# Nanobody recognition of a helical MarR-type surface

The helices of this HTH marR-type domain-containing protein posed a mixed chemical problem. Aliphatic and aromatic side chains lay among carboxylates and arginines, so a binder had to cover nonpolar surface without burying charges that lacked partners. All structures and binding effects described here were computed rather than measured.

Target sequence: MEGPGNGAGRMWLIQQRIDSEIGDSGLTRLSWMAAAHVEDSPGLTIGDLAGRLEVGRATAGQLVDRMVQGGWVERWASPDDRRAQIVTATPKARAMLEELAPRQSALEDEILQDLSADERRILLALLERIRARLGR

Starting nanobody: EVQLVESGGGVVQPGGSLRLSCAASGFTLKYYYMAWYRQAAGIERELIASIASNGGIYYVDSVKGRFTISRDNSENTMYLQMNSLRAEDTGLYYCARERLLFGLGPYWGQGTLVTVSS

The two are predicted to dock like this:
């Protein structure tokens, strides 16, 4: 019942395109997203990652377990809170992110192809303001 | 692993020129939307120039005609040539790697200081 609506339908189409681009890469879309977040933000806790991925903490924990088993990430005790675990990317994950970068680039270019340079600038500025409000 | 290192900042008189460099490591720069941001004291960072993975270039109006963004894929480095500098160009200059999908924010370098004063 939580299928696409008007605005949600546009995001769902982007997710479908991402799924088709990763094909036989050995990663799911959620794993790709997780690896990207972990690479860009060293020291993320599993709770932080759950928030970034917009999934429940249990789902993030299960994802991390699978990614550890696949050799994509490692978990460590947080130096700031022994009850929390942080997640780091392995060389395998970093290599796969680099392999997928041209596909990501091509998809971003396709999604934005009808926007002028000024429209792209405005979009990036607006998204950054939204991220800053939500990520505080 | 992933790293962005800006260099080339300094003190220059109005009308002068500087060339900023952003050396990237841990990823292939040409596959990403890359940008220069500027932060004056007490103000939020503002996008001033960008270069898309396909080579498309953008400048904010206040720097258009004076600044030139470029990249050298063999050196995995982005540049900002700044000519006809003005006092209002003073600030910290950051390079950024953008990743629009996945909800990621920009990955920032450490910044390099540009001071334009007489």
């Amino acid at each position: 019942m939580e299928g696409p609506g008007n605005g949600a339908g546009r995001m769902w189409l982007i997710q479908q395109r991402i799924d088709s681009e990763i094909g036989d890469s050995g990663l799911t879309r959620l794993s790709w997203m997780a690896a990207a977040h972990v690479e860009d933000s060293p020291g993320l806790t599993i709770g932080d990652l759950a928030g970034r991925l917009e999934v429940g903490r249990a789902t993030a924990g299960q994802l991390v377990d699978r990614m550890v088993q696949g050799g994509w990430v490692e978990r460590w005790a947080s130096p700031d809170d022994r009850r929390a675990q942080i997640v780091t990317a392995t060389p395998k994950a970093r290599a796969m992110l680099e392999e997928l970068a041209p596909r990501q680039s091509a998809l971003e270019d396709e999604i934005l192809q009808d926007l002028s340079a000024d429209e792209r600038r405005i979009l990036l500025a607006l998204l950054e303001r939204i991220r800053a409000r939500l990520g505080r | 692993e992933v790293q962005l290192v800006e260099s080339g900042g300094g003190v220059v008189q109005p009308g002068g020129s500087l060339r900023l460099s952003c050396a990237a490591s841990g990823f292939t720069l040409k596959y990403y939307y890359m940008a220069w941001y500027r932060q004056a004291a007490g103000i939020e960072r503002e996008l001033i120039a960008s270069i898309a993975s396909n080579g498309g270039i953008y400048y904010v109006d206040s720097v258009k005609g004076r600044f030139t963004i470029s990249r050298d894929n063999s050196e995995n480095t982005m540049y900002l040539q700044m000519n006809s500098l003005r006092a209002e160009d003073t600030g910290l200059y950051y390079c950024a790697r953008e990743r629009l999908l996945f909800g990621l924010g920009p990955y920032w370098g450490q910044g390099t200081l540009v001071t334009v004063s007489s």

Numbering runs sequentially along each chain, not by an antibody scheme. Each design was made from, and compared with, the best so far, termed the working design.

## CDR3 and its neighbors

R97→N + F102→M reduced predicted binding. Binder R97 had formed a salt bridge with target D40, while F102 lay against target I18, W32 and M33. The mutant could not be placed reliably, and either the lost charge or the lost ring may have been responsible.

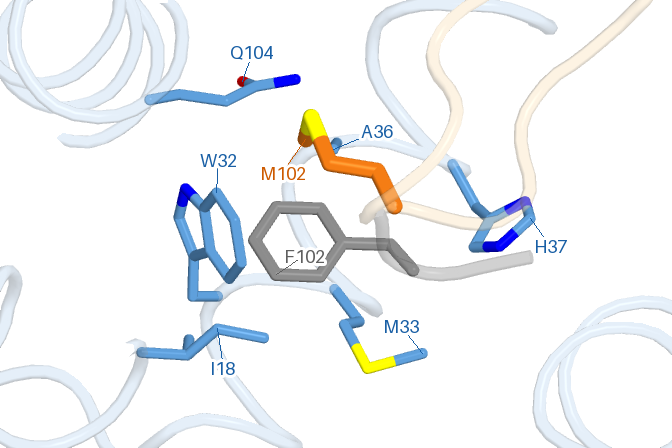
F102→M near target I18, W32 and M33, with the old side chain gray, the new one orange and target residues blue. In every panel, a dashed line is a polar contact in that particular model; the text counts only contacts that most of the models share.

L100→F + F102→H left predicted binding essentially unchanged and was not retained. Position 100 kept its backbone hydrogen bond to target E108 but lost contact with L112 and L124. Histidine 102 met target W32 and A36, and its backbone bonded to H37, perhaps offsetting those losses.

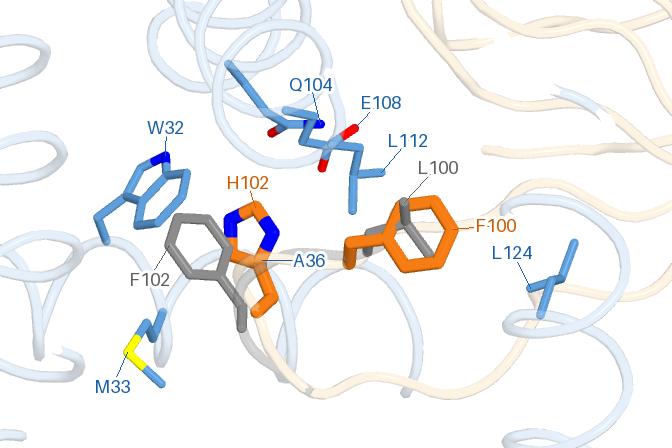
L100→F + F102→H beside target W32, A36, E108 and L124.

F27→I + F102→H ranked about level with the working design, which stayed in place. Both residues at position 27 only grazed target E98. Histidine preserved contact with target I18 and W32, suggesting that a more polar ring could serve at 102.

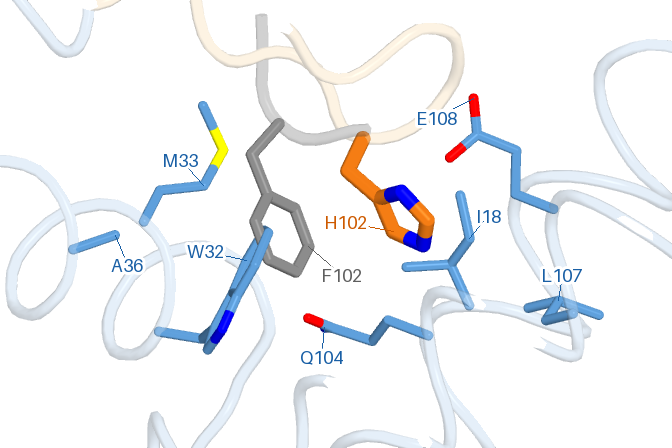
F102→H among target I18, W32 and Q104.

Y33→F, in CDR1, was predicted to be harmless but was not adopted. Either ring rested on target L124, so the hydroxyl appeared dispensable in this setting.

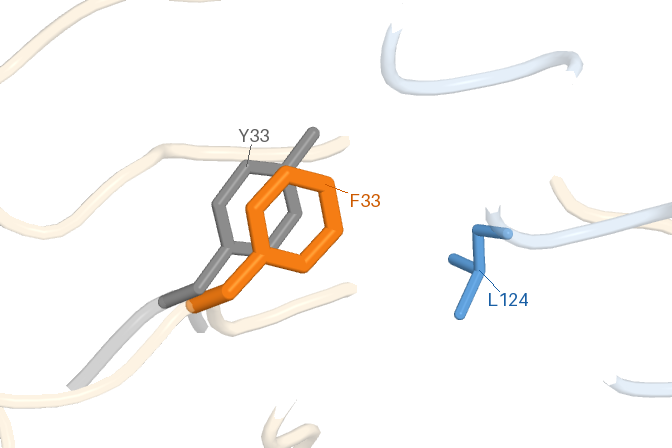
Y33→F beside target L124.

With L101→N + L104→Q, computed binding held steady, and the leucines were kept. Asparagine gave up the packing of binder L101 against target L107, E108 and I111, while glutamine retained only the contact with target H37. New salt bridges, from binder R97 to target E39 and binder E98 to target R121, may have compensated.

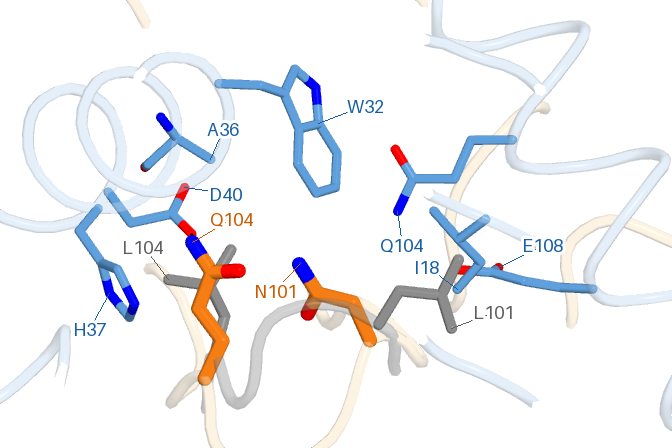
L101→N + L104→Q near target W32, H37 and E108.

## CDR2 and CDR3 along the acidic patches

S53→V + R97→Q ranked far worse and gave no dependable model of the complex. Binder S53 had hydrogen-bonded to target S105 and D109, which a valine side chain cannot do, and glutamine lacked the charge that had paired R97 with target D40. Removing partners from two acidic patches was a plausible cause, although their shares could not be separated.

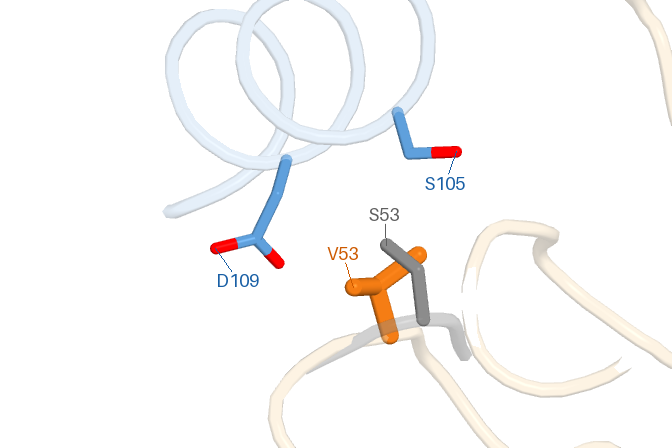
S53→V beside target S105 and D109.

Y58→K + L100→K was computed to be unfavorable. Binder Y58 had covered target A117, D118 and R121, and L100 had touched target L112 and L124. The mutant's position was uncertain, but lysine probably suited neither an arginine neighbor nor a leucine patch.

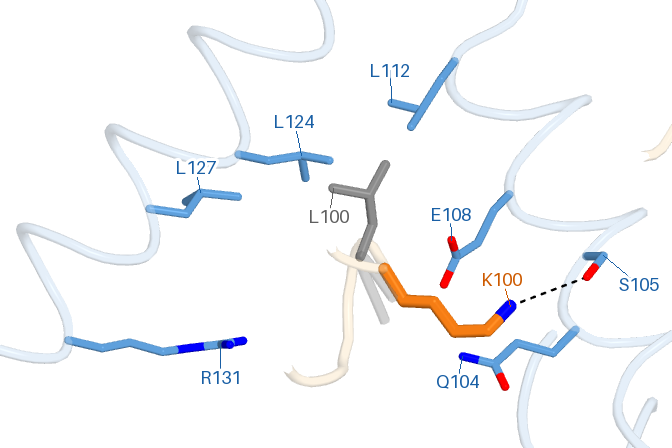
L100→K near target E108, L112 and L124.

After L101→K + F102→R, computed binding fell steeply. The original pair had contacted largely nonpolar target residues, including I18, W32, M33, L107 and I111. No reliable arrangement emerged, but the cost of stripping water from two positive charges could explain why these mutations fared worse than neutral asparagine or histidine had.

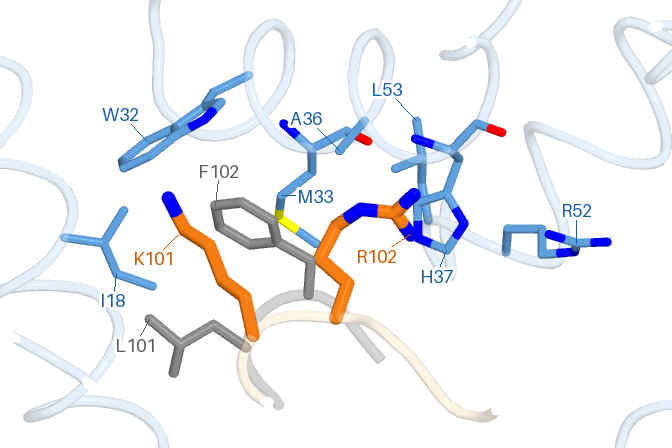
L101→K + F102→R, laid onto the earlier design's pose, near target I18, W32 and M33.

S53→T improved predicted binding and entered the working design. Threonine kept the hydrogen bond to target D109, though not that to S105, and its branching may have steadied the hydroxyl. Elsewhere, binder R97 and E98 gained salt bridges to target E39 and R121, respectively, and binder Y33 bonded to target R120, while binder Y58 and P106 lost contacts. The benefit may therefore have involved a wider adjustment of the interface.

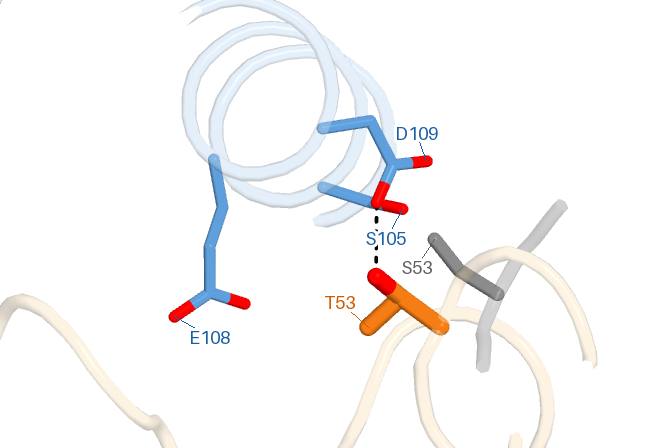
S53→T beside target S105, E108 and D109.

L100→F alone ranked worse than this new working design. The ring reached target L123 and L127, but the salt bridges from binder E98 to target R121 and binder R99 to target E39 disappeared. Accommodating the larger side chain apparently cost more here than its packing returned.

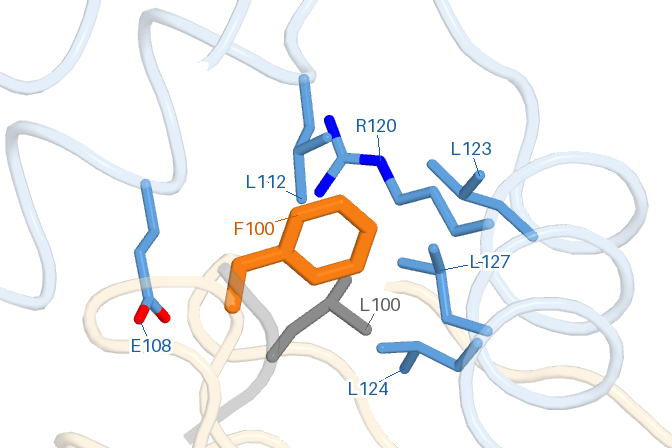
L100→F among target L112, L123, L124 and L127.

R97→H + R99→Y was predicted to be harmful. Both arginines had paired with target E39 and D40, whereas histidine scarcely reached D40 and tyrosine lay against target W32 and Q104. The backbone bonds from binder L100 and L101 to target E108 also vanished, suggesting that the arginines together helped position the loop.

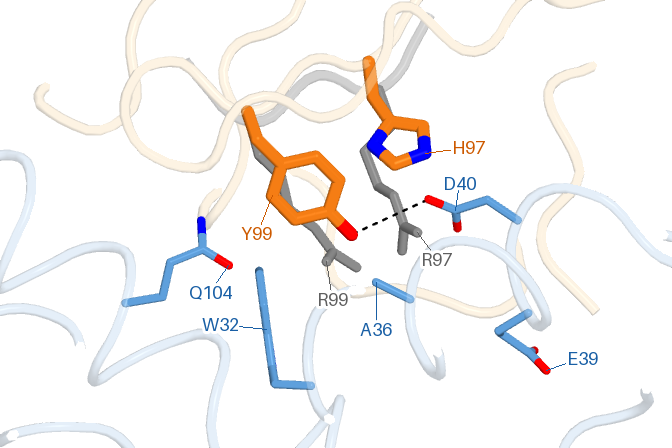
R97→H + R99→Y near target W32, E39, D40 and Q104.

T53→Q made no appreciable difference to predicted binding, and threonine stayed. Glutamine hydrogen-bonded to target E108 instead of D109, implying that a donor to either carboxylate could serve.

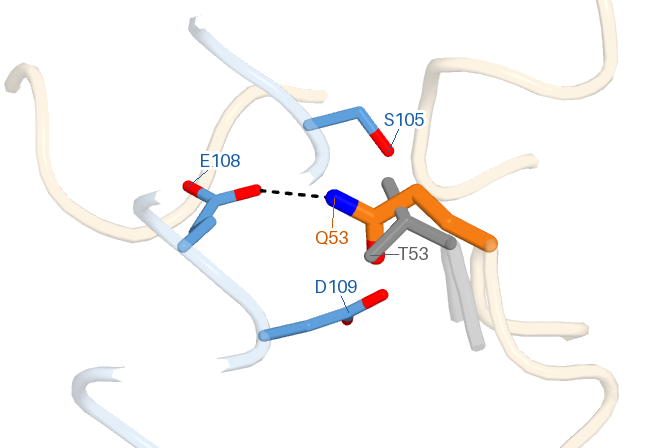
T53→Q beside target E108 and D109.

## The helix bearing target A117 and L124

G56→S was computed to be neutral and was not carried forward. Like glycine, serine only brushed target A117, adding no substantial contact of its own.

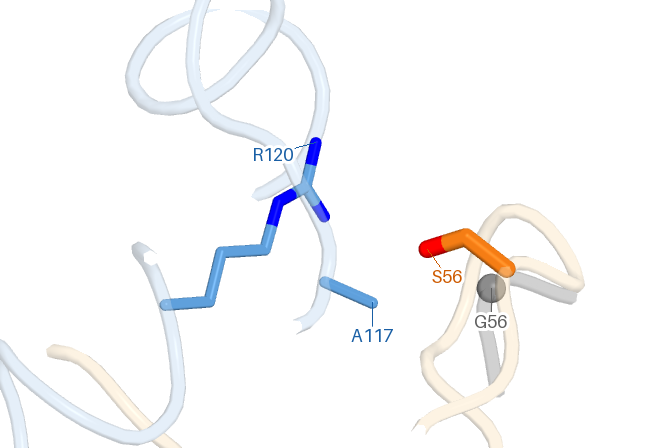
G56→S near target A117 and R120.

Y33→Q + G103→H ranked about the same, leaving the working design unaltered. Glutamine lost the tyrosine's contact with target E108 and hydrogen bond to R120. Histidine gained packing against target L127 and R131 where glycine had offered little, so the effects may have cancelled.

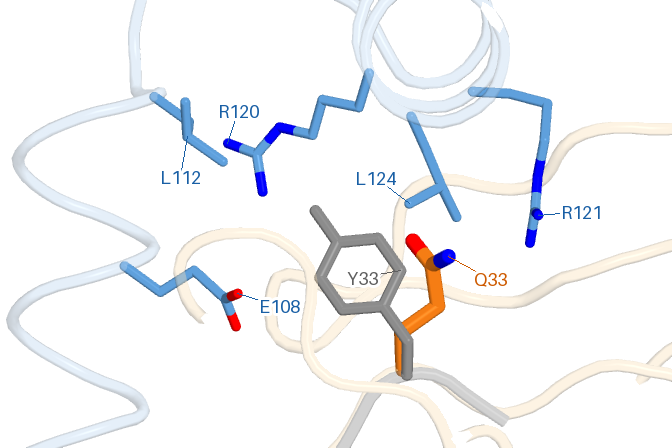
Y33→Q near target E108, R120, R121 and L124.

G56→H sharply reduced predicted binding. Histidine found no stable partner, and the links from binder Y33 to target R120 and binder E98 to target R121 were lost. Since serine had been tolerated, bulk was a likelier problem than the loss of glycine itself, although local contacts did not explain so large a drop.

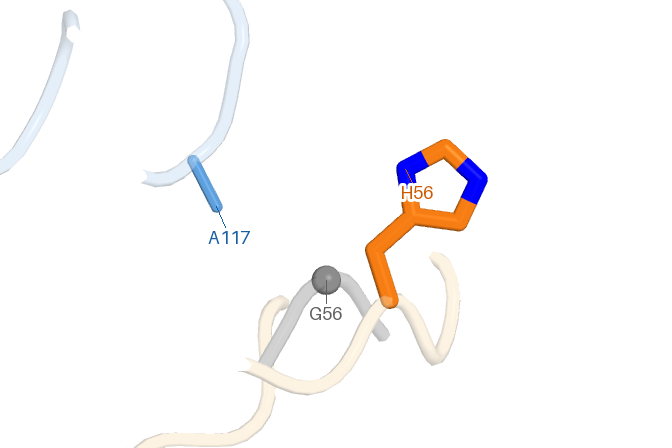
G56→H beside target A117.

## The two flanks of CDR3

Computed binding went up with L104→G + G105→Y, and both mutations were kept. Position 104 surrendered its packing on target A36 and H37, and position 105 its backbone bond to target D40. In exchange, tyrosine spread across target H37, R52, R131 and R136, hydrogen-bonding to R131 and the R136 backbone. Aromatic rings pair well with arginine, and the adjacent glycine may have let this one reach, but neither mutation was tested alone.

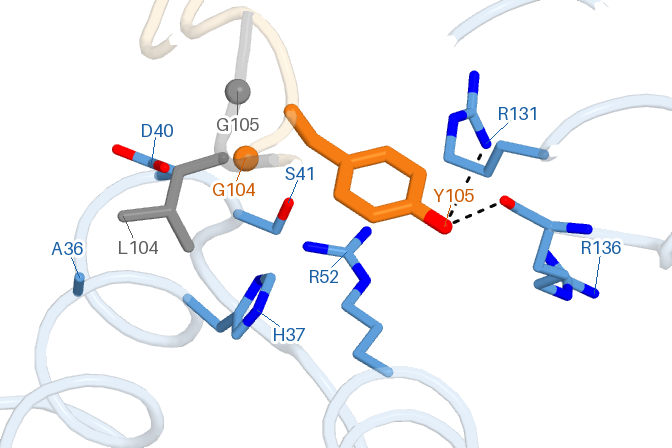
L104→G + G105→Y among target H37, R52, R131 and R136.

E98→Y + L100→F ranked better and was adopted. Binder position 98 traded its salt bridge with target R121 for packing on L124. Phenylalanine kept the leucine's contacts with target L112, L123 and L124 and its backbone bond to E108, adding packing against E108 and R120. L100→F had been neutral in one pairing and unfavorable alone, when the salt bridge of binder E98 broke. Tyrosine 98 or the remodelled 104–105 segment may have accommodated the ring, but their contributions were not isolated.

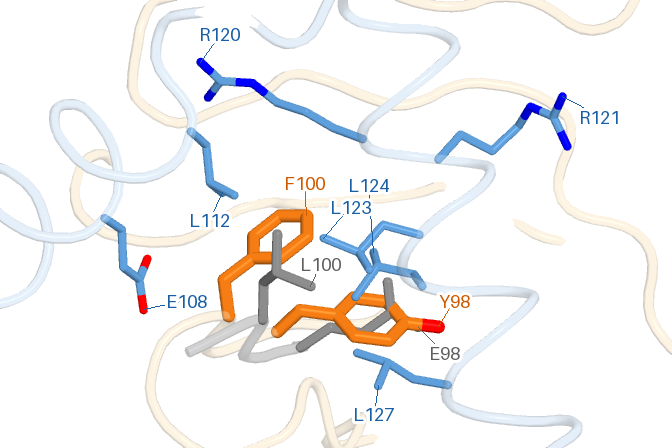
E98→Y + L100→F near target L112, R120, R121 and L124.

## The assembled interface

The best design combined S53→T + E98→Y + L100→F + L104→G + G105→Y. It ranked far better than the starting nanobody, and its interface was predicted with confidence.

Final sequence: EVQLVESGGGVVQPGGSLRLSCAASGFTLKYYYMAWYRQAAGIERELIASIATNGGIYYVDSVKGRFTISRDNSENTMYLQMNSLRAEDTGLYYCARYRFLFGGYPYWGQGTLVTVSS

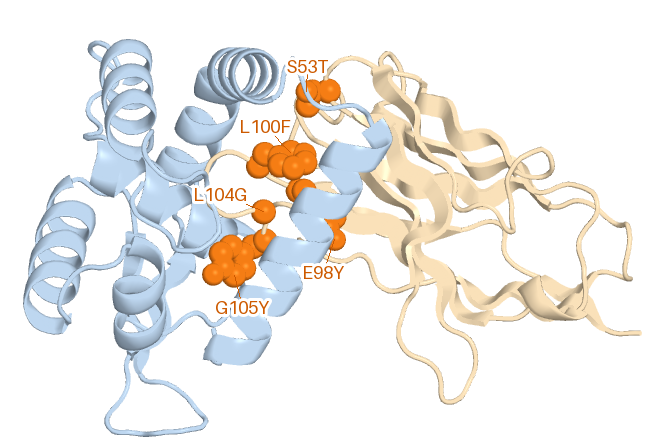
The final complex, with the target pale blue, the binder pale orange and side chains differing from the start as orange spheres.

The predictions favored a CDR3 with a nonpolar center held between polar anchors. Binder arginines 97 and 99 paired with target E39 and D40, while the backbone at 100 and 101 bonded to target E108. Binder F100 covered the target's leucine patch alongside Y98, and binder L101 and F102 covered the surface around target W32. Tyrosine at 105, preceded by glycine, suited the target's H37, R52 and R131. In CDR2, the preference was for a hydrogen-bond donor such as threonine or glutamine at 53 and a small residue at 56.

Neutral polar replacements at 101, 102 and 104 were tolerated in the combinations tried. The predictions disfavored designs that removed the anchoring arginines, put positive charges at 100–102 or placed histidine at 56, and they favored phenylalanine at 100 only together with other changes in the loop.